# Antibody contacts on a Deinococcus helix-hairpin-helix protein

The target is a helix-hairpin-helix domain-containing protein from Deinococcus.

Target sequence: MPGRTMTRPGMPMMKLAVNIAPETQIAAVPGVGPKLAAAVVHARPFRNSADLIRRVKGIGPKNYVKLGLDRVFTS

Starting Fv, numbered sequentially along each chain: VH: QVQLVQSGAEVKKPGASVKVSCKASGYTNNNYWLHWVRQAPGQGLEWMGETHMGKDMTTYNEKFKGKATMTRDTSTSTAYMELSSLRSEDTAVYYCTILFGFPLYSSYWGQGTLVTVSS VL: DIVMTQTPLSLSVTPGQPASISCRSSQSLLNVDGNNLLEWYLQKPGQSPKLLIYKASERASGVPDRFSGSGSGTDFTLKISRVEAEDVGVYYCFQSRYLPLTFGQGTKLEIK

Folding the sequences together gives this model.
Amino acid sequence: MPGRTMTRPGMPMMKLAVNIAPETQIAAVPGVGPKLAAAVVHARPFRNSADLIRRVKGIGPKNYVKLGLDRVFTS
Amino acid sequence: QVQLVQSGAEVKKPGASVKVSCKASGYTNNNYWLHWVRQAPGQGLEWMGETHMGKDMTTYNEKFKGKATMTRDTSTSTAYMELSSLRSEDTAVYYCTILFGFPLYSSYWGQGTLVTVSS
Amino acid sequence: DIVMTQTPLSLSVTPGQPASISCRSSQSLLNVDGNNLLEWYLQKPGQSPKLLIYKASERASGVPDRFSGSGSGTDFTLKISRVEAEDVGVYYCFQSRYLPLTFGQGTKLEIK
């Protein structure tokens, strides 16, 4: 199962269960990187995306959408 | 099964403090948020705030900043809420709750703690 | 603070008949990811509240399918297709999009 979500560059990623996904998978989301991924892991679990936006430094409503997190993250 | 068991009812005089405890069992780690909700007699539900059970992270409803202090002891999986400078208006049932539990999307609530403030 | 207004505040229902409860929020609960951050809770007499519906329309674990939620944005409805005696209690809508998290004032359901 894990290998099927990361088959090549440019492929749409499968959705990530943000409350349990490994930090390295969160960091691999384009534009997120290791600092934001660590902040996400530190603040979880999230009830919903509004919790994530409120609690995670560096993620607000605008860049949540710009980074495509509305399409990638599930909770 | 996840259970939240709260400390017993308290009767206090105005100006006193009270500390309500909420012990969680059946959860295998401290990676969850514990909320406090109050219900005054004959009234609805009011969210007071939340604390992370494993990390030093707490968010208060602004209405209760200075009134409520939410803490936890991770070694016993116990959350605490202390109410200071009690007034008659603080008379209520105080619930601890995991408003929804992931991944199953169920809520878990303590049995409630009645705090009565009377002169 | 987001005001959650429920109507009616009380209702009496003959067993086997449907019931409908409305909840209106003072701001949209539709979040940037397309989810409506609206929940329904039931508090049965003498009990703690229990989650019925999350994301406006999703039933929580163990909730009978006679309960359904609908709506989007600011207007939401909870329906019970056939009321049973065990459904008695106070129903609350709840929003989790904005701090502080807020409940509606409650709707008391009784059997007549």

Every structure and binding effect described here is a computational prediction, not a measurement.

## The VL loops and framework edge

After VL N31S and VL E39Y, the binder is predicted to hold the target far more loosely than the parent sequence does. In CDR-L1, serine keeps the hydrogen bond to target S49 but loses the packing on A50. Tyrosine trades a salt bridge with target R47 for a hydrogen bond to N48, while VH E50 picks up R47. Losing the original charge pair may be costly, but neither edit is tested alone.

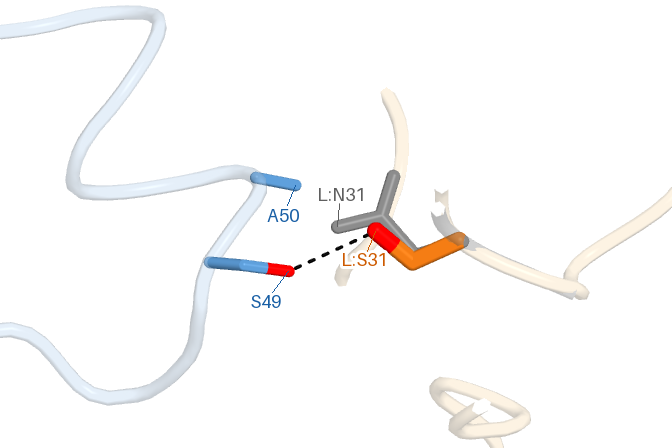
VL N31S beside target S49 and A50, with the old side chain gray, the new one orange and target residues blue. These views use one predicted model apiece and draw its polar contacts as dashes; the text follows the consensus of the predictions, so the two can differ.

Versus the parent sequence, the VL N31D variant is predicted to bind about equally well. Aspartate also keeps the bond to target S49 and gives up A50. VH gains contacts with target A43, F46 and R47, while VL R97 loses its backbone hydrogen bond to R54. These shifts may cancel, and the edit is not kept.

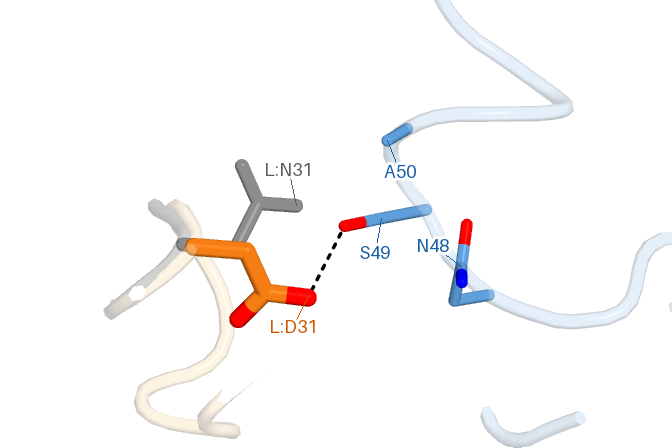
VL N31D with target N48, S49 and A50.

VL V32A, placed in the parent sequence, shifts predicted binding unfavorably. This CDR-L1 valine rests against Y64 and V65 on a target helix, which alanine only grazes. The nonpolar patch seems to need more than a methyl group to cover it.

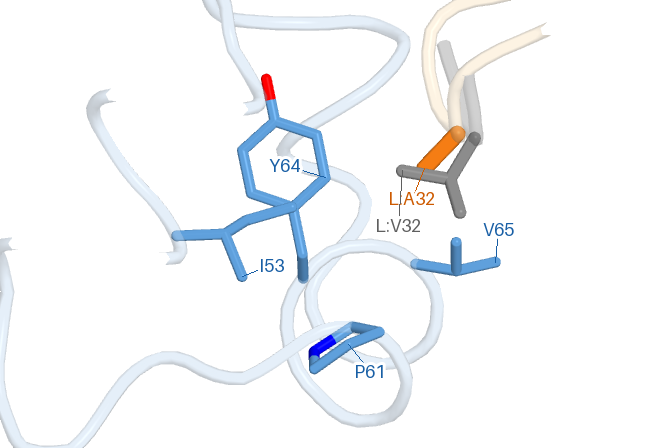
VL V32A with target I53, P61, Y64 and V65.

With VL N31T and VL S96Y, the modelled hold on the target is much looser. The original residues hydrogen-bond to target S49 and N48, respectively. The variant cannot be placed with confidence, so its contacts offer no explanation.

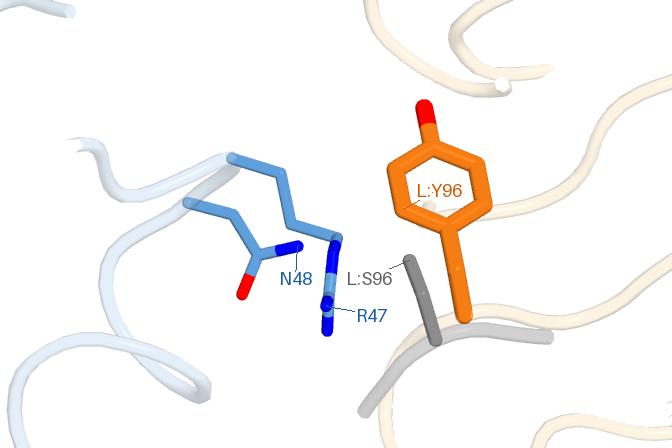
VL S96Y with target R47 and N48.

## The CDR3 loops

A variant combining VH F102V and VL R97L is expected to match the parent sequence. In CDR-H3, valine only skims the target where phenylalanine lies against N19 and P45. In CDR-L3, leucine retains the bond to target R54, understandably, since it uses the binder's backbone. VL S96 adds another backbone bond to R54. One edit may offset the other, and neither is kept.

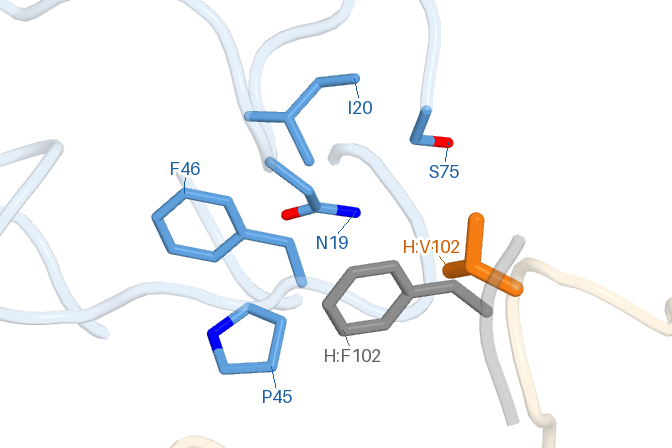
VH F102V with target N19, I20, P45, F46 and S75.

VL S96F alone shifts predicted binding sharply for the worse. The hydroxyl that bonds to target N48 is gone, and no reliable pose emerges. Tyrosine here also accompanies a large loss, suggesting that an aromatic ring is too bulky for this site.

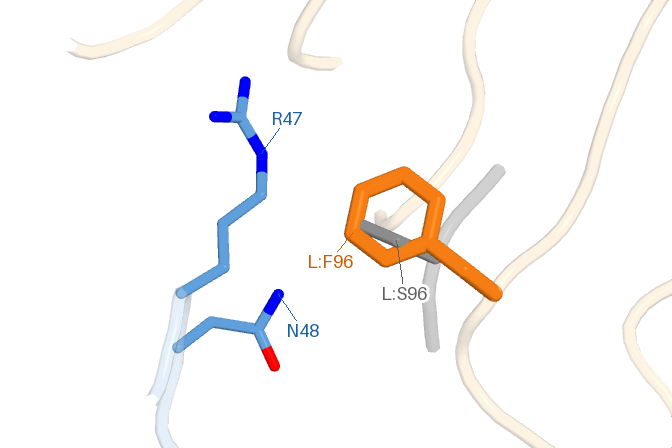
VL S96F with target R47 and N48.

## The VH loops and CDR-L1

After VH M57H, the binder is expected to hold on more loosely than the parent sequence. This CDR-H2 methionine brushes target H42, whereas histidine makes no lasting contact. A flexible side chain may reach the helix more easily than a ring.

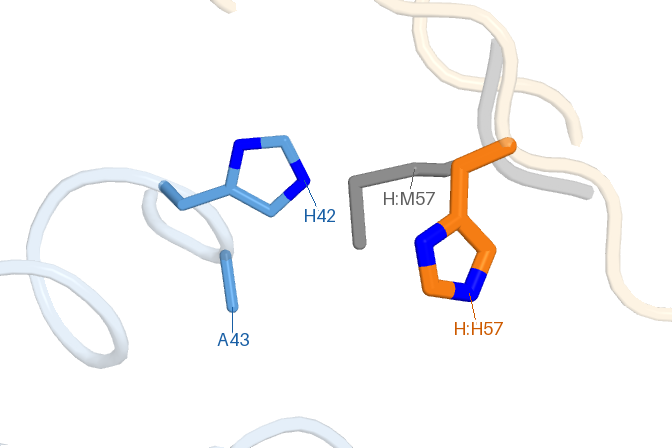
VH M57H with target H42 and A43.

Versus the parent sequence, the variant with VH N31L and VH F100N is probably the stronger binder. In CDR-H1, leucine turns a glancing contact into packing on target P45, a natural nonpolar partner. In CDR-H3, packing on target R47 gives way to a hydrogen bond from the binder's backbone. VL S96 also bonds to R47, VL V32 reaches P61 and VH Y105 meets S75, while VL D33 leaves D70. Credit cannot be divided between the edits, and both enter the parent sequence.

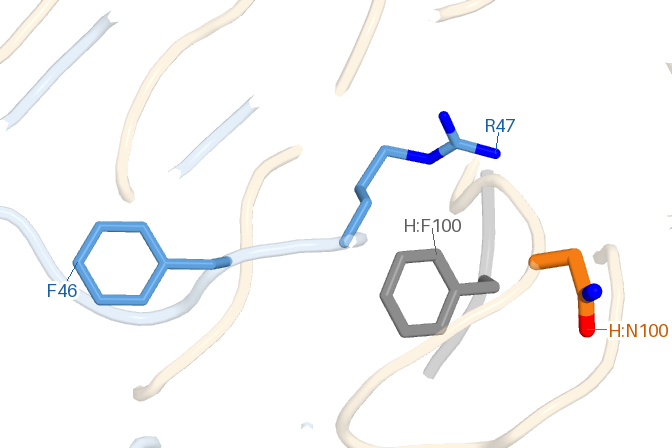
VH F100N with target F46 and R47.

VL N31D, placed in this updated parent sequence, shifts predicted binding favorably. Again, aspartate keeps target S49 and releases A50. VH L31 now extends to target R44 and VH M57 to A43, although VL S96 loses its bonds to R47 and N48, and VH Y105 slips off S75. The contacts do not clearly explain the gain, but the earlier neutral result suggests that the edit's value depends on its background. It is carried forward.

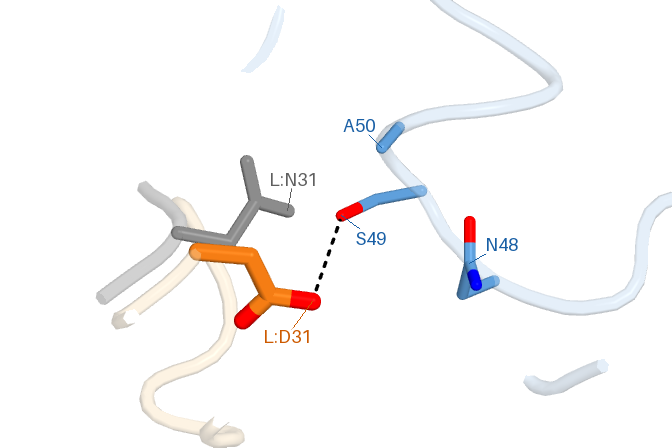
VL N31D with target N48, S49 and A50.

After VH F102L, the predicted hold is far looser than that of the parent sequence. Phenylalanine covers target N19, I20 and P45, but leucine finds no stable contact. Despite new contacts elsewhere, VH L31 also loses R44 and P45. The ring may help seat VH on these loops, although the earlier valine variant, with its second edit and different background, manages without it.

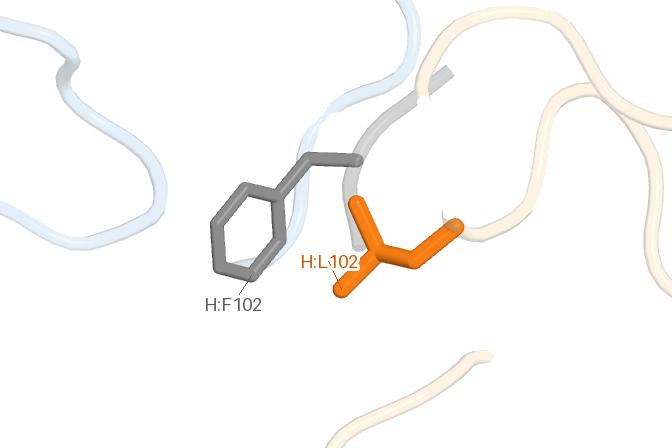
VH F102L, with the old binder laid onto the new pose and no target residue near enough to draw.

Versus the parent sequence, the VH Y32T variant is probably the weaker binder. Either side chain only grazes target P45, but the neighbors change. VH L31 loses R44 and P45, and VH W33 moves its hydrogen bond from the backbone of target P45 to that of A43. Tyrosine may therefore act indirectly, by supporting the shape of CDR-H1.

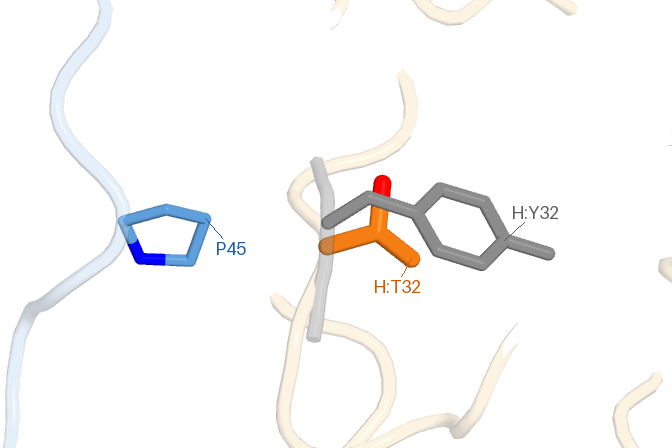
VH Y32T with target P45.

## The target's arginines and H42

VL L101F, placed in the parent sequence, shifts modelled binding favorably. This CDR-L3 leucine has no consistent partner, whereas phenylalanine lies against target R54. An aromatic face suits arginine's long chain and flat, charged tip, which plausibly explains the gain. VL S96 also regains target R47. The edit is kept, even though VH M57 loses A43 and like charges draw close: VL D33 to target D70, and VL R97 to target R54.

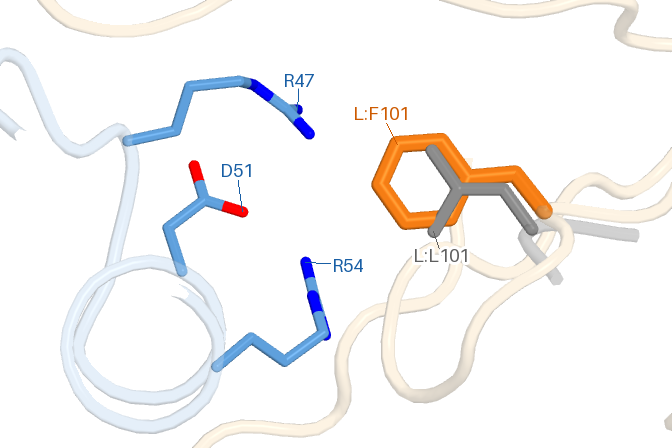
VL L101F with target R47, D51 and R54.

With VH F102Y and VL E39Q, the binder is predicted to hold on much more loosely than the parent sequence. Tyrosine adds a hydroxyl to the ring covering target N19, I20 and P45, and glutamine removes the charge paired with R47. Either could be responsible, and the pose is too uncertain to say more.

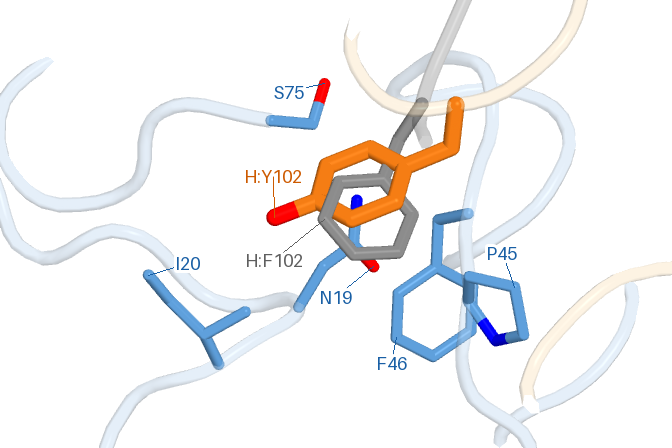
VH F102Y with target N19, I20, P45, F46 and S75.

The VH M57T variant is probably a weaker binder than the parent sequence. Methionine by now sits against target H42, which the shorter threonine hardly reaches. VL D33 moves away from target D70, but any relief appears insufficient. As with histidine, the loss suggests that length and flexibility matter here.

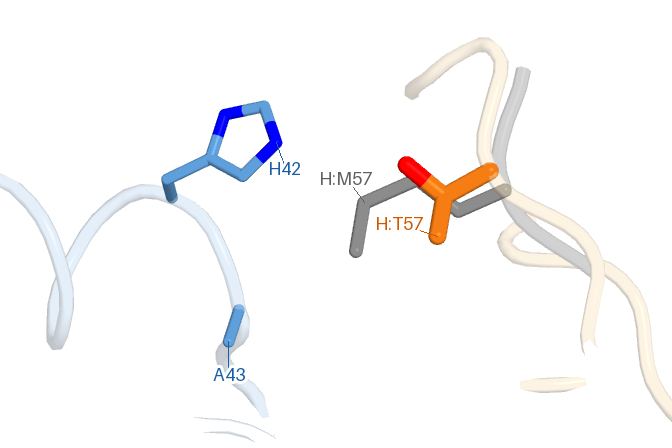
VH M57T with target H42 and A43.

VH E50W and VH K55R together shift predicted binding strongly for the worse. In CDR-H2, glutamate forms a salt bridge with target R55, and lysine hydrogen-bonds to the backbone of V41 and H42. Bulky, neutral tryptophan cannot replace that charge pair and is the likelier culprit, but the edits are not separated and no dependable pose results.

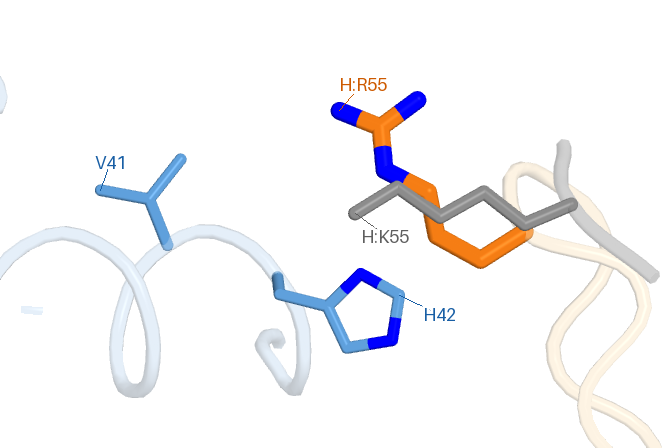
VH K55R with target V41 and H42, the variant laid onto the earlier design's pose.

## What the target wants

The best design carries VH N31L, VH F100N, VL N31D and VL L101F. It is predicted to bind far better than the starting design, with a confidently modelled interface.

Final sequence: VH: QVQLVQSGAEVKKPGASVKVSCKASGYTNNLYWLHWVRQAPGQGLEWMGETHMGKDMTTYNEKFKGKATMTRDTSTSTAYMELSSLRSEDTAVYYCTILNGFPLYSSYWGQGTLVTVSS VL: DIVMTQTPLSLSVTPGQPASISCRSSQSLLDVDGNNLLEWYLQKPGQSPKLLIYKASERASGVPDRFSGSGSGTDFTLKISRVEAEDVGVYYCFQSRYLPFTFGQGTKLEIK

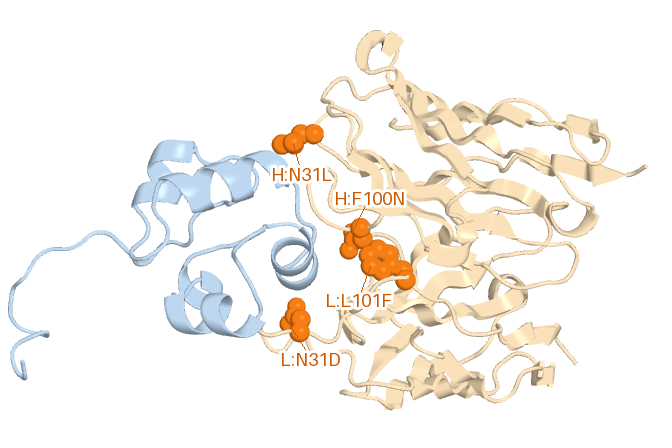
The final complex, with the target pale blue, the binder pale orange and side chains that differ from the start as orange spheres.

The predictions favor acidic partners for target R47 and R55, supplied by VL E39 and VH E50, and an aromatic ring at VL 101 against target R54. Around target P45, they favor the packing of VH L31, W33 and F102, with VH Y32 in support and VH N100 bonding to nearby R47. The evidence for VH L31 and N100 applies only to the pair.

At target H42, the favored arrangement is a backbone hydrogen bond from VH K55 beside a long, flexible methionine at VH 57. Target S49 takes hydrogen bonds from VL D31 and D33, with the benefit of D31 depending on background. The patch around target Y64 and V65 suits the nonpolar VL V32, and VL 96 is best left a small, polar serine.

The predictions disfavor aromatic rings at VL 96, alanine at VL 32, threonine at VH 32, leucine at VH 102, and histidine or threonine at VH 57. Every variant that removes the acid at VL 39 or VH 50 also fares much worse in the models, though always alongside a second edit.